# Side-chain swaps at a nanobody interface with toxin CcdB

The target is toxin CcdB from Pseudomonadota: MNRFDVVRNGDSASQRRVPYLLIVQSELLADFPTHVVVPLIRQKGVGSTPASLLNPRFDIENETLVMFTQQLAGLPKRYLGKLVCNLEAQRNTIVRALDFLFDGI

The starting nanobody, numbered sequentially like the target, is: QVKLEESGGGLVQAGGSLRLSCAASGSISGVSYMGWFRQAPGKEREFVADIDLQIGDTYYADSVKGRFTIYRDNYKNTVYLQMNSLKPEDTAVYYCNALIIRGLINYWGQGTQVTVSS

The predicted pose of the binder on its target:
């Protein structure tokens, strides 16, 4: 499990709203029983301001998902399904969202 | 610590209508979505509809689109499922669900039976 991996959500009840999880935890912690993730959500309507910086959008499997940064959590490994892709190329966008969540900049 | 209480189930003839209600209580401030799943005898529980409690976005299973409408009250603690043009295949126990996205935490109601006779 690598940082910025996108995996399928393994919880069947929430998959329609949260199809994917973004790994934001360092690879050095890959053997931990939990992983810090950010939900990637389906959202059709307009979100709250400041949506562009805190909640950037990514295309995953030809669908636009919202990174719901303020809802990050540590999840047990069993919730982390199949690897779909890795967003390292979008690193600056992801890190900026995390910095905004924690530091406000 | 979210409690969900469903009501509005019953017996109705095909083509008829019912309205389900689900009232949420307890620690509800963290609930992002509320909606319904259903389970017919011998089948897996399946998604029916849900609503984003903040922005009002809705999703429907293909089998119910155009017939069912989900909406919420002004206080965002009760959701309703208006079921029109009911078919025998809609017969199931309908379960209210509340999702807290942080941690993917699901709460479930006790279920309410909907029976559609031909």
């Amino acid at each position: 499990m690598n940082r910025f991996d996108v995996v399928r959500n393994g919880d069947s009840a929430s998959q329609r709203r949260v199809p994917y999880l973004l790994i934001v935890q360092s690879e050095l912690l890959a053997d931990f029983p939990t992983h810090v993730v950010v939900p990637l959500i389906r959202q059709k309507g307009v979100g709250s301001t400041p949506a562009s910086l805190l909640n950037p959008r990514f295309d995953i499997e030809n669908e636009t998902l919202v990174m719901f940064t303020q809802q990050l959590a540590g999840l047990p490994k069993r919730y982390l399904g199949k690897l779909v892709c890795n967003l390292e190329a979008q690193r600056n966008t992801i890190v900026r969202a995390l910095d905004f969540l924690f530091d406000g900049i | 610590q979210v409690k969900l209480e469903e009501s509005g189930g019953g017996l109705v003839q095909a083509g008829g209508s019912l309205r389900l209600s689900c009232a949420a209580s307890g620690s509800i401030s963290g609930v992002s979505y509320m909606g319904w799943f259903r389970q017919a005898p011998g089948k897996e529980r399946e998604f029916v509809a849900d609503i984003d409690l903040q922005i009002g976005d809705t999703y429907y299973a293909d089998s119910v689109k155009g017939r069912f409408t989900i909406y919420r009250d002004n206080y965002k603690n009760t959701v309703y499922l208006q079921m029109n043009s009911l078919k025998p295949e809609d017969t199931a126990v309908y379960y209210c669900n509340a999702l807290i996205i942080r941690g993917l935490i699901n709460y479930w109601g006790q279920g309410t039976q909907v029976t559609v006779s031909s």

All structures and binding effects described here are computed predictions, not experimental measurements.

## CDR2 and the target's Arg17 and Lys44

The first design carries Asp50Glu in CDR2, which is expected to reduce affinity sharply. Asp50 both rests against target Arg17 and forms a salt bridge with it. Glutamate keeps only the bridge, and the binder's Asp57 loses hydrogen bonds to target Arg17 and Lys44. Since the charge is unchanged, the extra methylene probably disturbs the local fit.

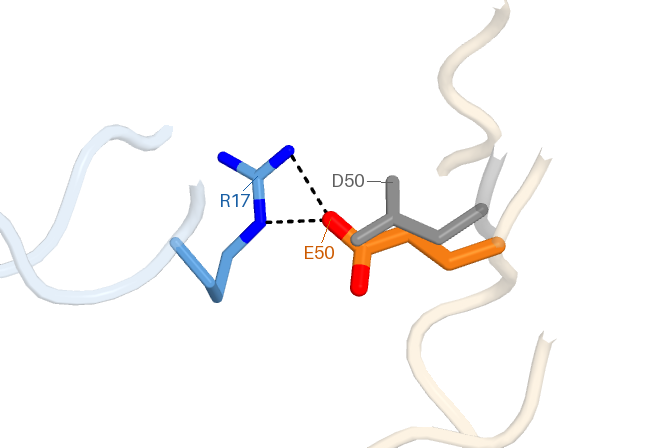
Asp50Glu beside target Arg17, with the old side chain gray, the new one orange and the target blue. These views use one predicted model apiece and draw its polar contacts as dashes; a bond that most other predictions lack is treated as absent in the text.

With Thr58Ser, also in CDR2, predicted affinity is essentially unchanged. Position 58 hydrogen-bonds to target Lys44 through its backbone, which serine does as readily as threonine. The starting sequence remains the incumbent, the best design so far.

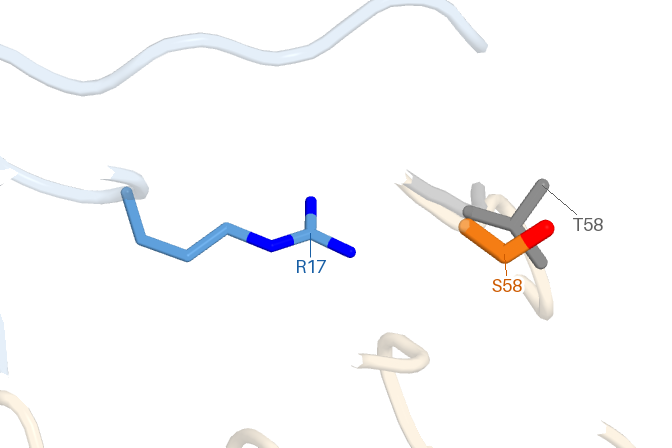
Thr58Ser, shown with target Arg17.

Asp50Ser is expected to hurt binding severely. The nanobody can no longer be placed reliably on the target, so its new contacts are unknown. A short, neutral serine cannot form the salt bridge to target Arg17, which suggests that charge matters here as well as length.

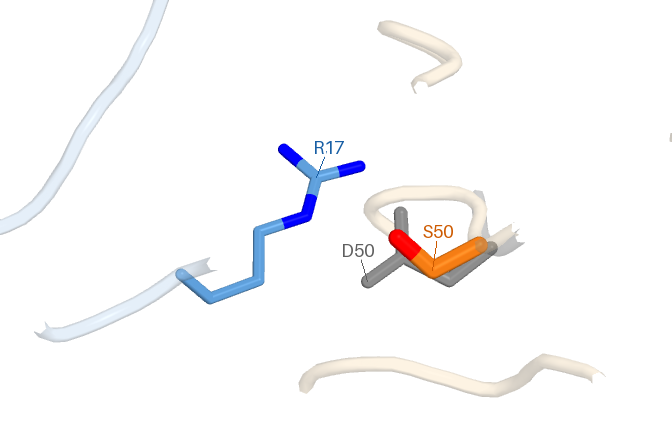
Asp50Ser laid onto the earlier design's pose, beside target Arg17.

## CDR3 and its neighbours across the target's loops

Predicted affinity increases with the CDR3 swap Arg102Gln. Arginine lies against target Gln71 and hydrogen-bonds to the backbone of target Gln70 and Leu72. Glutamine gives up the Gln70 bond, keeps the other contacts and adds a bond from its own backbone to Gln71. The smaller, neutral residue may let the loops sit together more comfortably. This design becomes the incumbent.

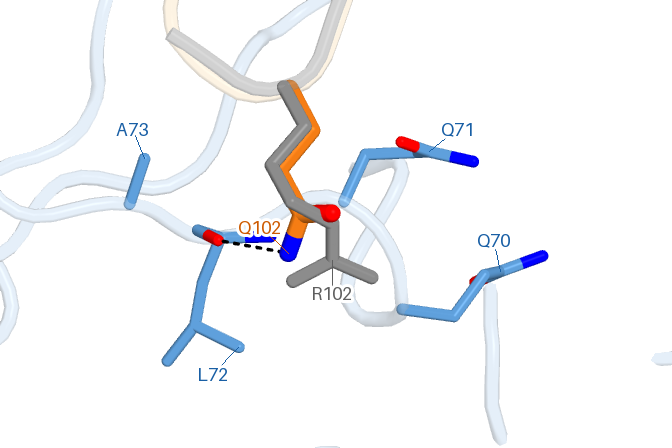
Arg102Gln with target Gln70, Gln71, Leu72 and Ala73.

Pairing Leu99Asn with Gly103Arg in CDR3 is expected to reduce affinity greatly. In the incumbent, Leu99 contacts target Ser14, while Gly103 only grazes target Ala73 and Leu75. The variant has no dependable binding geometry. Lost nonpolar contact or crowding by arginine could be responsible, but the effects cannot be separated.

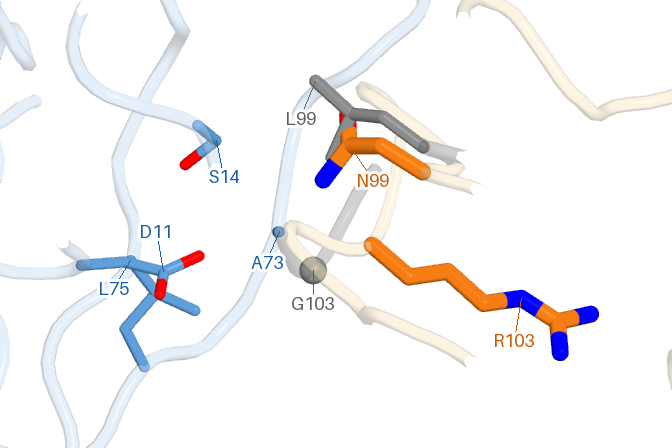
Leu99Asn and Gly103Arg with target Asp11, Ser14, Ala73 and Leu75.

Ile51Leu in CDR2 and Ile101Leu in CDR3 together leave predicted affinity about level. Either residue at 51 hardly reaches target Arg17. Ile101 meets target Val18, Pro39 and Phe68, whereas leucine meets Ile41, Phe68 and Gln71, apparently an even trade on a largely hydrophobic patch. Neither swap is kept.

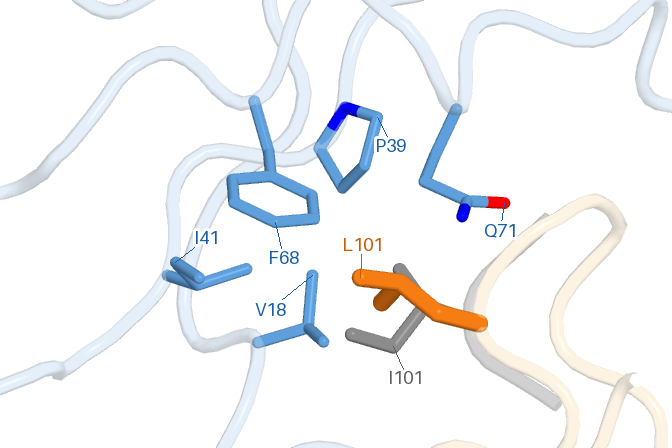
Ile101Leu among target Val18, Pro39, Ile41, Phe68 and Gln71.

When Asp50Ser is combined with Leu104Trp, predicted affinity decreases steeply. Leu104 in CDR3 sits among target Val18, Leu21, Leu75 and Tyr79, but the modelled complex is too uncertain to show how tryptophan fits. Asp50Ser, which removes the bridge to target Arg17, has a similar effect alone, so little can be concluded about tryptophan.

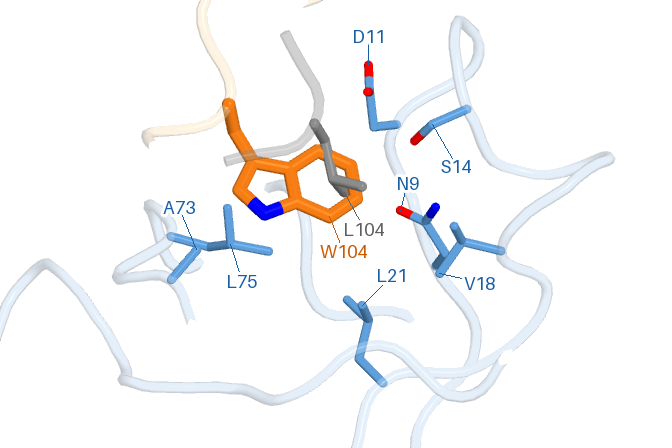
Leu104Trp with nearby target residues, including Val18, Leu21 and Leu75.

The CDR3 swaps Leu99Phe and Asn106His are expected to enhance affinity. Phenylalanine retains leucine's contact with target Ser14 and extends to Val18. Histidine preserves asparagine's hydrogen bond to target Asp11 while settling against Ala13 and Ser14. Both rings seem to cover more surface, although binder Asp50 and Ile55 lose some packing. Neither swap can be credited alone, and both enter the incumbent.

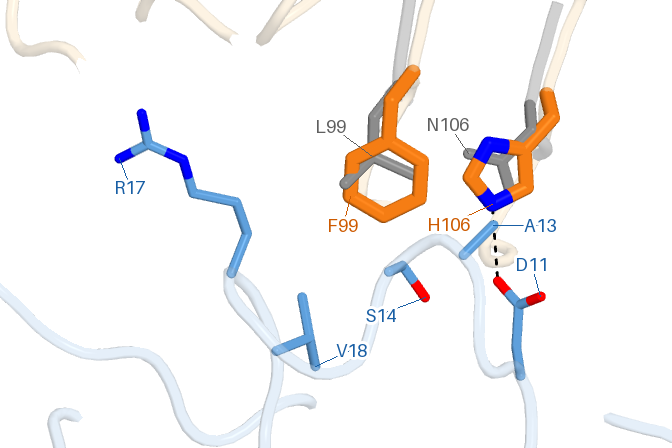
Asn106His and Leu99Phe with target Asp11, Ala13, Ser14, Arg17 and Val18.

## The target's Gly45 loop and hydrophobic surface

Ser32Tyr in CDR1, together with Asp52Asn in CDR2, is expected to help binding. Ser32 has no consistent partner, and Asp52 only brushes target Arg17. Both new residues hydrogen-bond to the backbone of target Gly45, and Tyr32 also leans on target Phe68. Tyrosine offers reach, and asparagine a hydrogen-bond donor that aspartate lacks, so together they may secure this loop. The binder's Asn97 and Phe99 also gain contacts with target Arg17, while Asp57 loses a salt bridge to it. Both swaps are carried forward.

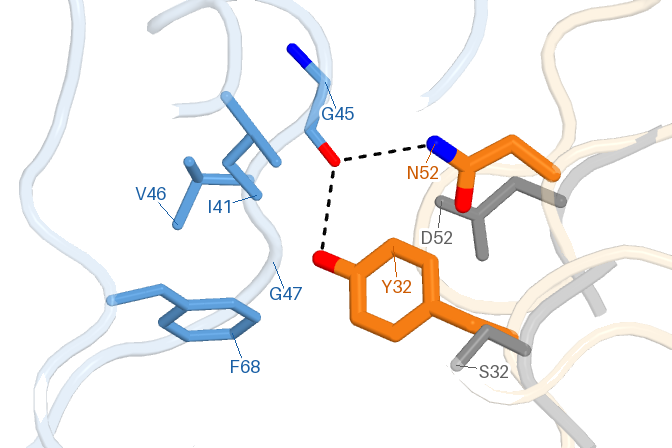
Ser32Tyr and Asp52Asn with target Ile41, Gly45, Val46, Gly47 and Phe68.

A large decrease in predicted affinity follows Ile101Asp with Gly103Val. Ile101 covers target Val18, Pro39, Ile41 and Phe68, whereas aspartate makes only a backbone hydrogen bond to target Gln71. Val103 takes over much of the vacated patch, implying that CDR3 shifts, and binder Tyr32 loses its bond to target Gly45. The cost of burying a charge plausibly drives this rearrangement, though valine may contribute.

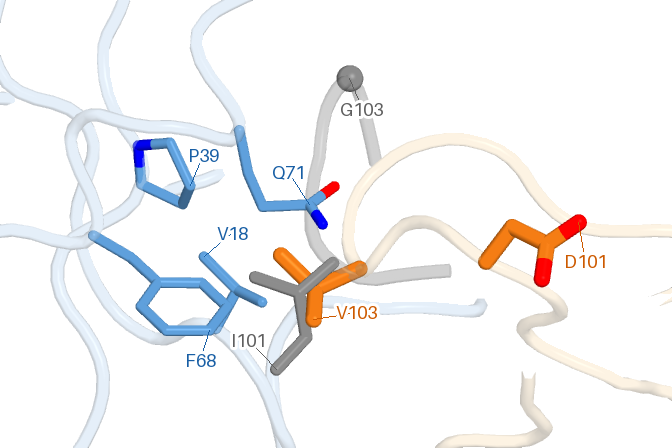
Gly103Val and Ile101Asp near target Val18, Pro39, Phe68 and Gln71, with the old binder laid onto the new pose.

The next design joins Tyr33Phe in CDR1 to Leu104Gly and is expected to reduce affinity. Either ring at 33 lies against target Arg17. Glycine, however, gives up leucine's contacts with target Val18, Leu21, Leu75 and Tyr79. Uncovering this hydrophobic site is the likelier cause, although neither swap is tested alone.

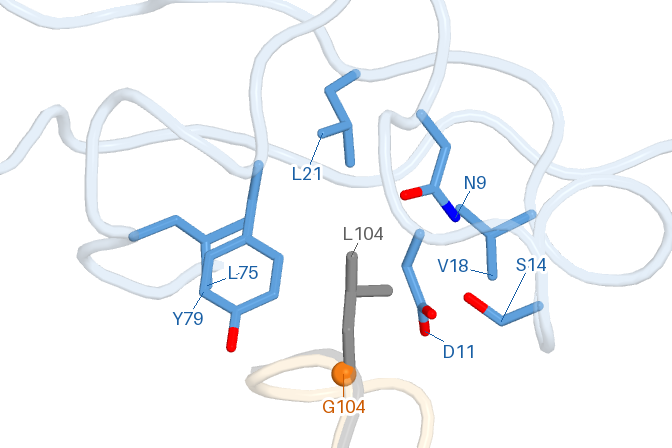
Leu104Gly with surrounding target residues, including Val18, Leu21, Leu75 and Tyr79.

## Around the target's Arg16 and Arg17

On its own, Phe99Ile is expected to hurt binding substantially. Phenylalanine spans target Ser14, Arg17 and Val18, but isoleucine reaches only Ser14. Binder Asn97 loses its hydrogen bond to target Arg17, and Asp50 loses a salt bridge that the incumbent makes with target Arg16. The broad, flat ring appears to support this polar network better than a branched aliphatic chain does.

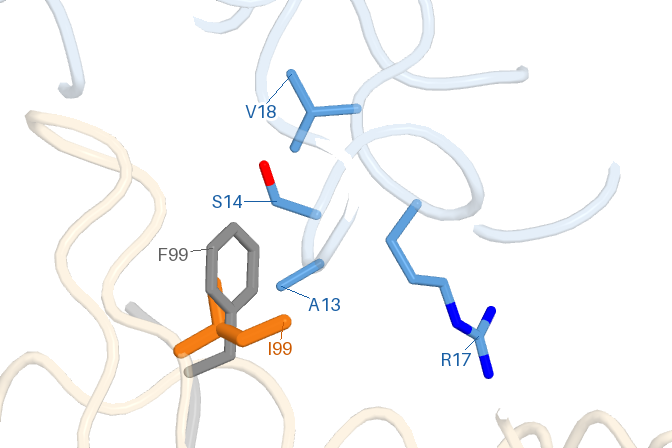
Phe99Ile beside target Ala13, Ser14, Arg17 and Val18.

Predicted affinity decreases with Asn52Pro. Proline has no donor to replace asparagine's hydrogen bond to target Gly45 and makes only marginal contact with target Arg17. Binder Tyr32 loses its own bond to Gly45, and Ile55 its packing there, suggesting that these contacts depend on one another.

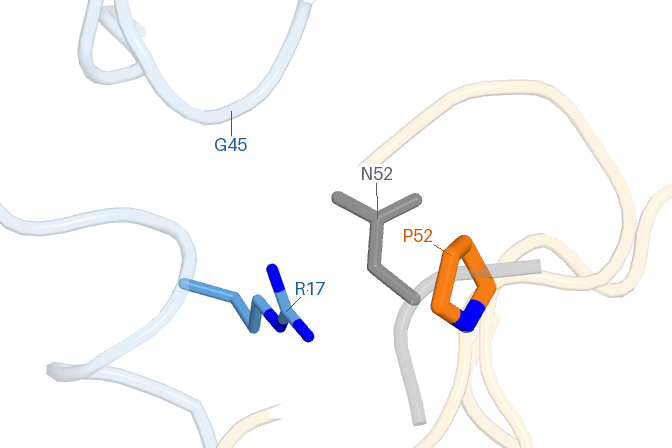
Asn52Pro with target Arg17 and Gly45.

Tyr33Gln with Gly103Phe is expected to reduce affinity markedly. Glutamine stays against target Arg17 and adds a hydrogen bond, while phenylalanine makes fuller contact with target Ala73 than glycine does. These local gains do not explain the result. Losses elsewhere may, since binder Asp50, Asn52 and Asn97 give up their bonds to target Arg16, Gly45 and Arg17, respectively.

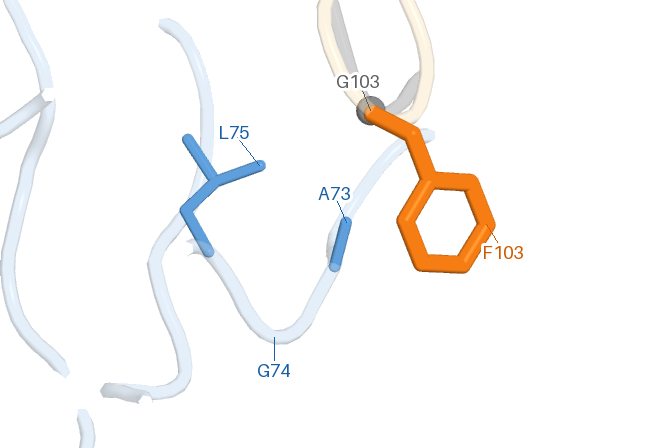
Gly103Phe beside target Ala73, Gly74 and Leu75.

Combining Asp57Gly in CDR2 with His106Trp is expected to hurt binding. Asp57 now only skims target Lys44, and glycine has no lasting contact. Tryptophan keeps histidine's interactions with target Asp11, Ala13 and Ser14 and also reaches Arg17, while binder Leu104 parts from target Leu21. The contacts give no clear explanation, though added bulk or a more flexible CDR2 could contribute.

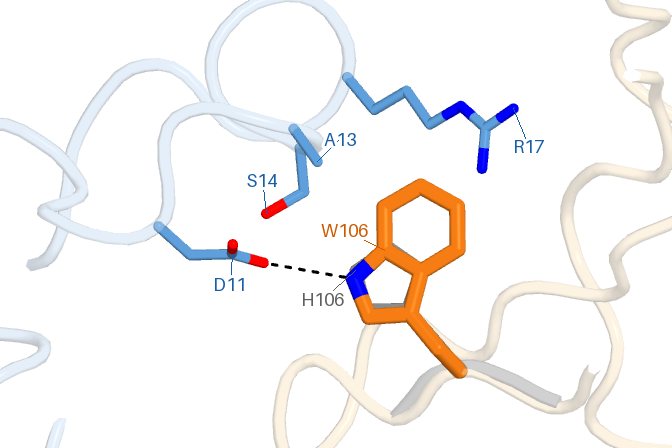
His106Trp with target Asp11, Ala13, Ser14 and Arg17.

For the CDR1 pair Tyr32Phe and Tyr33Arg, predicted affinity decreases sharply. Without its hydroxyl, residue 32 loses the hydrogen bond to target Gly45, and it no longer rests on target Phe68. Arg33 still contacts target Arg17, but brings a positive charge close to both it and Arg16. Lost anchoring and repulsion are both plausible causes.

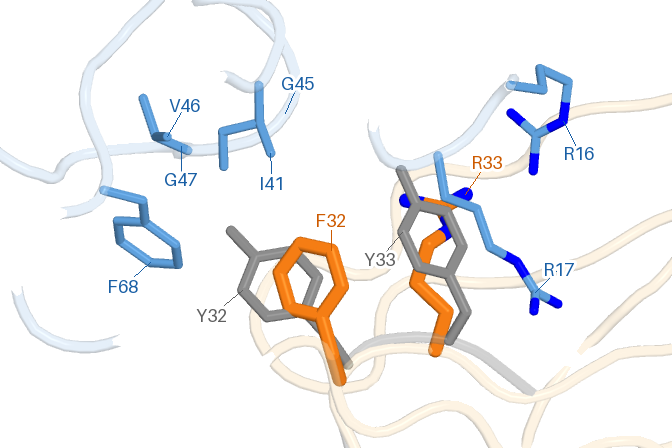
Tyr32Phe and Tyr33Arg with target residues including Arg16, Arg17, Gly45 and Phe68.

## The CDR3 tip and CDR2

Gln102Ile is expected to reduce affinity. Isoleucine retains both the packing and the backbone hydrogen bond with target Gln71, but its nonpolar side chain cannot bond to the backbone of target Leu72. Arginine and glutamine both make that bond, and its loss probably accounts for the decline.

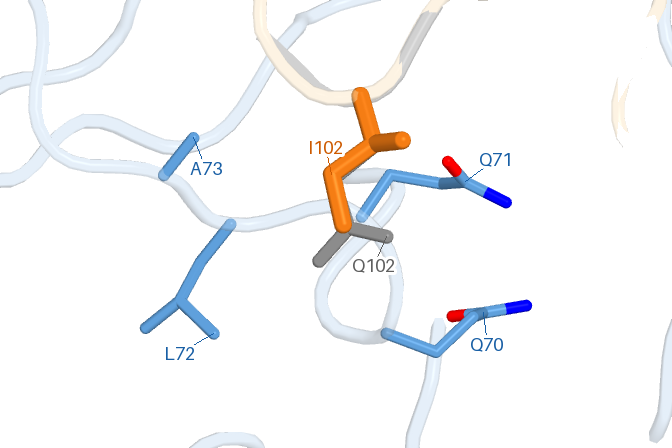
Gln102Ile with target Gln70, Gln71, Leu72 and Ala73.

With Asn52Gln and Leu104Glu, predicted affinity decreases greatly. The longer amide at 52 loses the hydrogen bond to target Gly45, as does binder Tyr32. Glu104 keeps contact with target Leu75 and Tyr79 and bonds to Ser14, but it leaves Val18 and Leu21 and approaches the target's negatively charged Asp11. A misplaced donor and an unfavorable charge may both contribute.

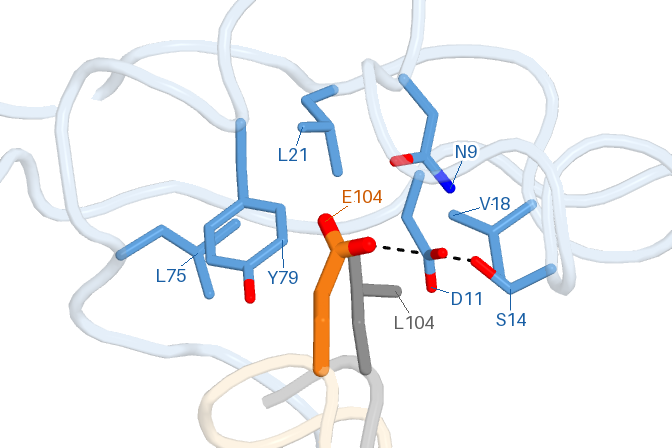
Leu104Glu with target residues including Asp11, Ser14, Val18, Leu21, Leu75 and Tyr79.

## The interface as a whole

The best design carries Ser32Tyr, Asp52Asn, Leu99Phe, Arg102Gln and Asn106His. Its interface is modelled with confidence, and its predicted affinity is far higher than that of the starting nanobody.

Its sequence is: QVKLEESGGGLVQAGGSLRLSCAASGSISGVYYMGWFRQAPGKEREFVADINLQIGDTYYADSVKGRFTIYRDNYKNTVYLQMNSLKPEDTAVYYCNAFIIQGLIHYWGQGTQVTVSS

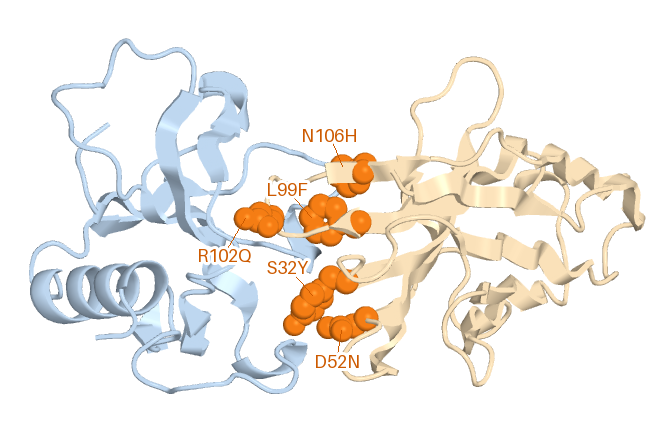
The final complex, with the target pale blue, the binder pale orange and side chains that differ from the start as orange spheres.

Around target Arg16 and Arg17, the predictions favor a short acidic side chain at binder position 50, supported by Tyr33, Asn97 and an aromatic ring at 99. They favor aliphatic residues at 101 and 104 to cover the hydrophobic surface around target Val18, Phe68 and Leu75. Hydrogen-bonding side chains of suitable reach complete the interface: Tyr32 and Asn52 for the backbone of target Gly45, Gln102 for that of target Leu72, and His106 for target Asp11.

Single swaps argue against lengthening or neutralizing Asp50, replacing Phe99 with isoleucine, or removing the donors at 52 and 102. Less directly, paired swaps suggest keeping glycine at 103 and avoiding positive charge at 33, acidic residues at 101 or 104, and loss of the side chain at 104.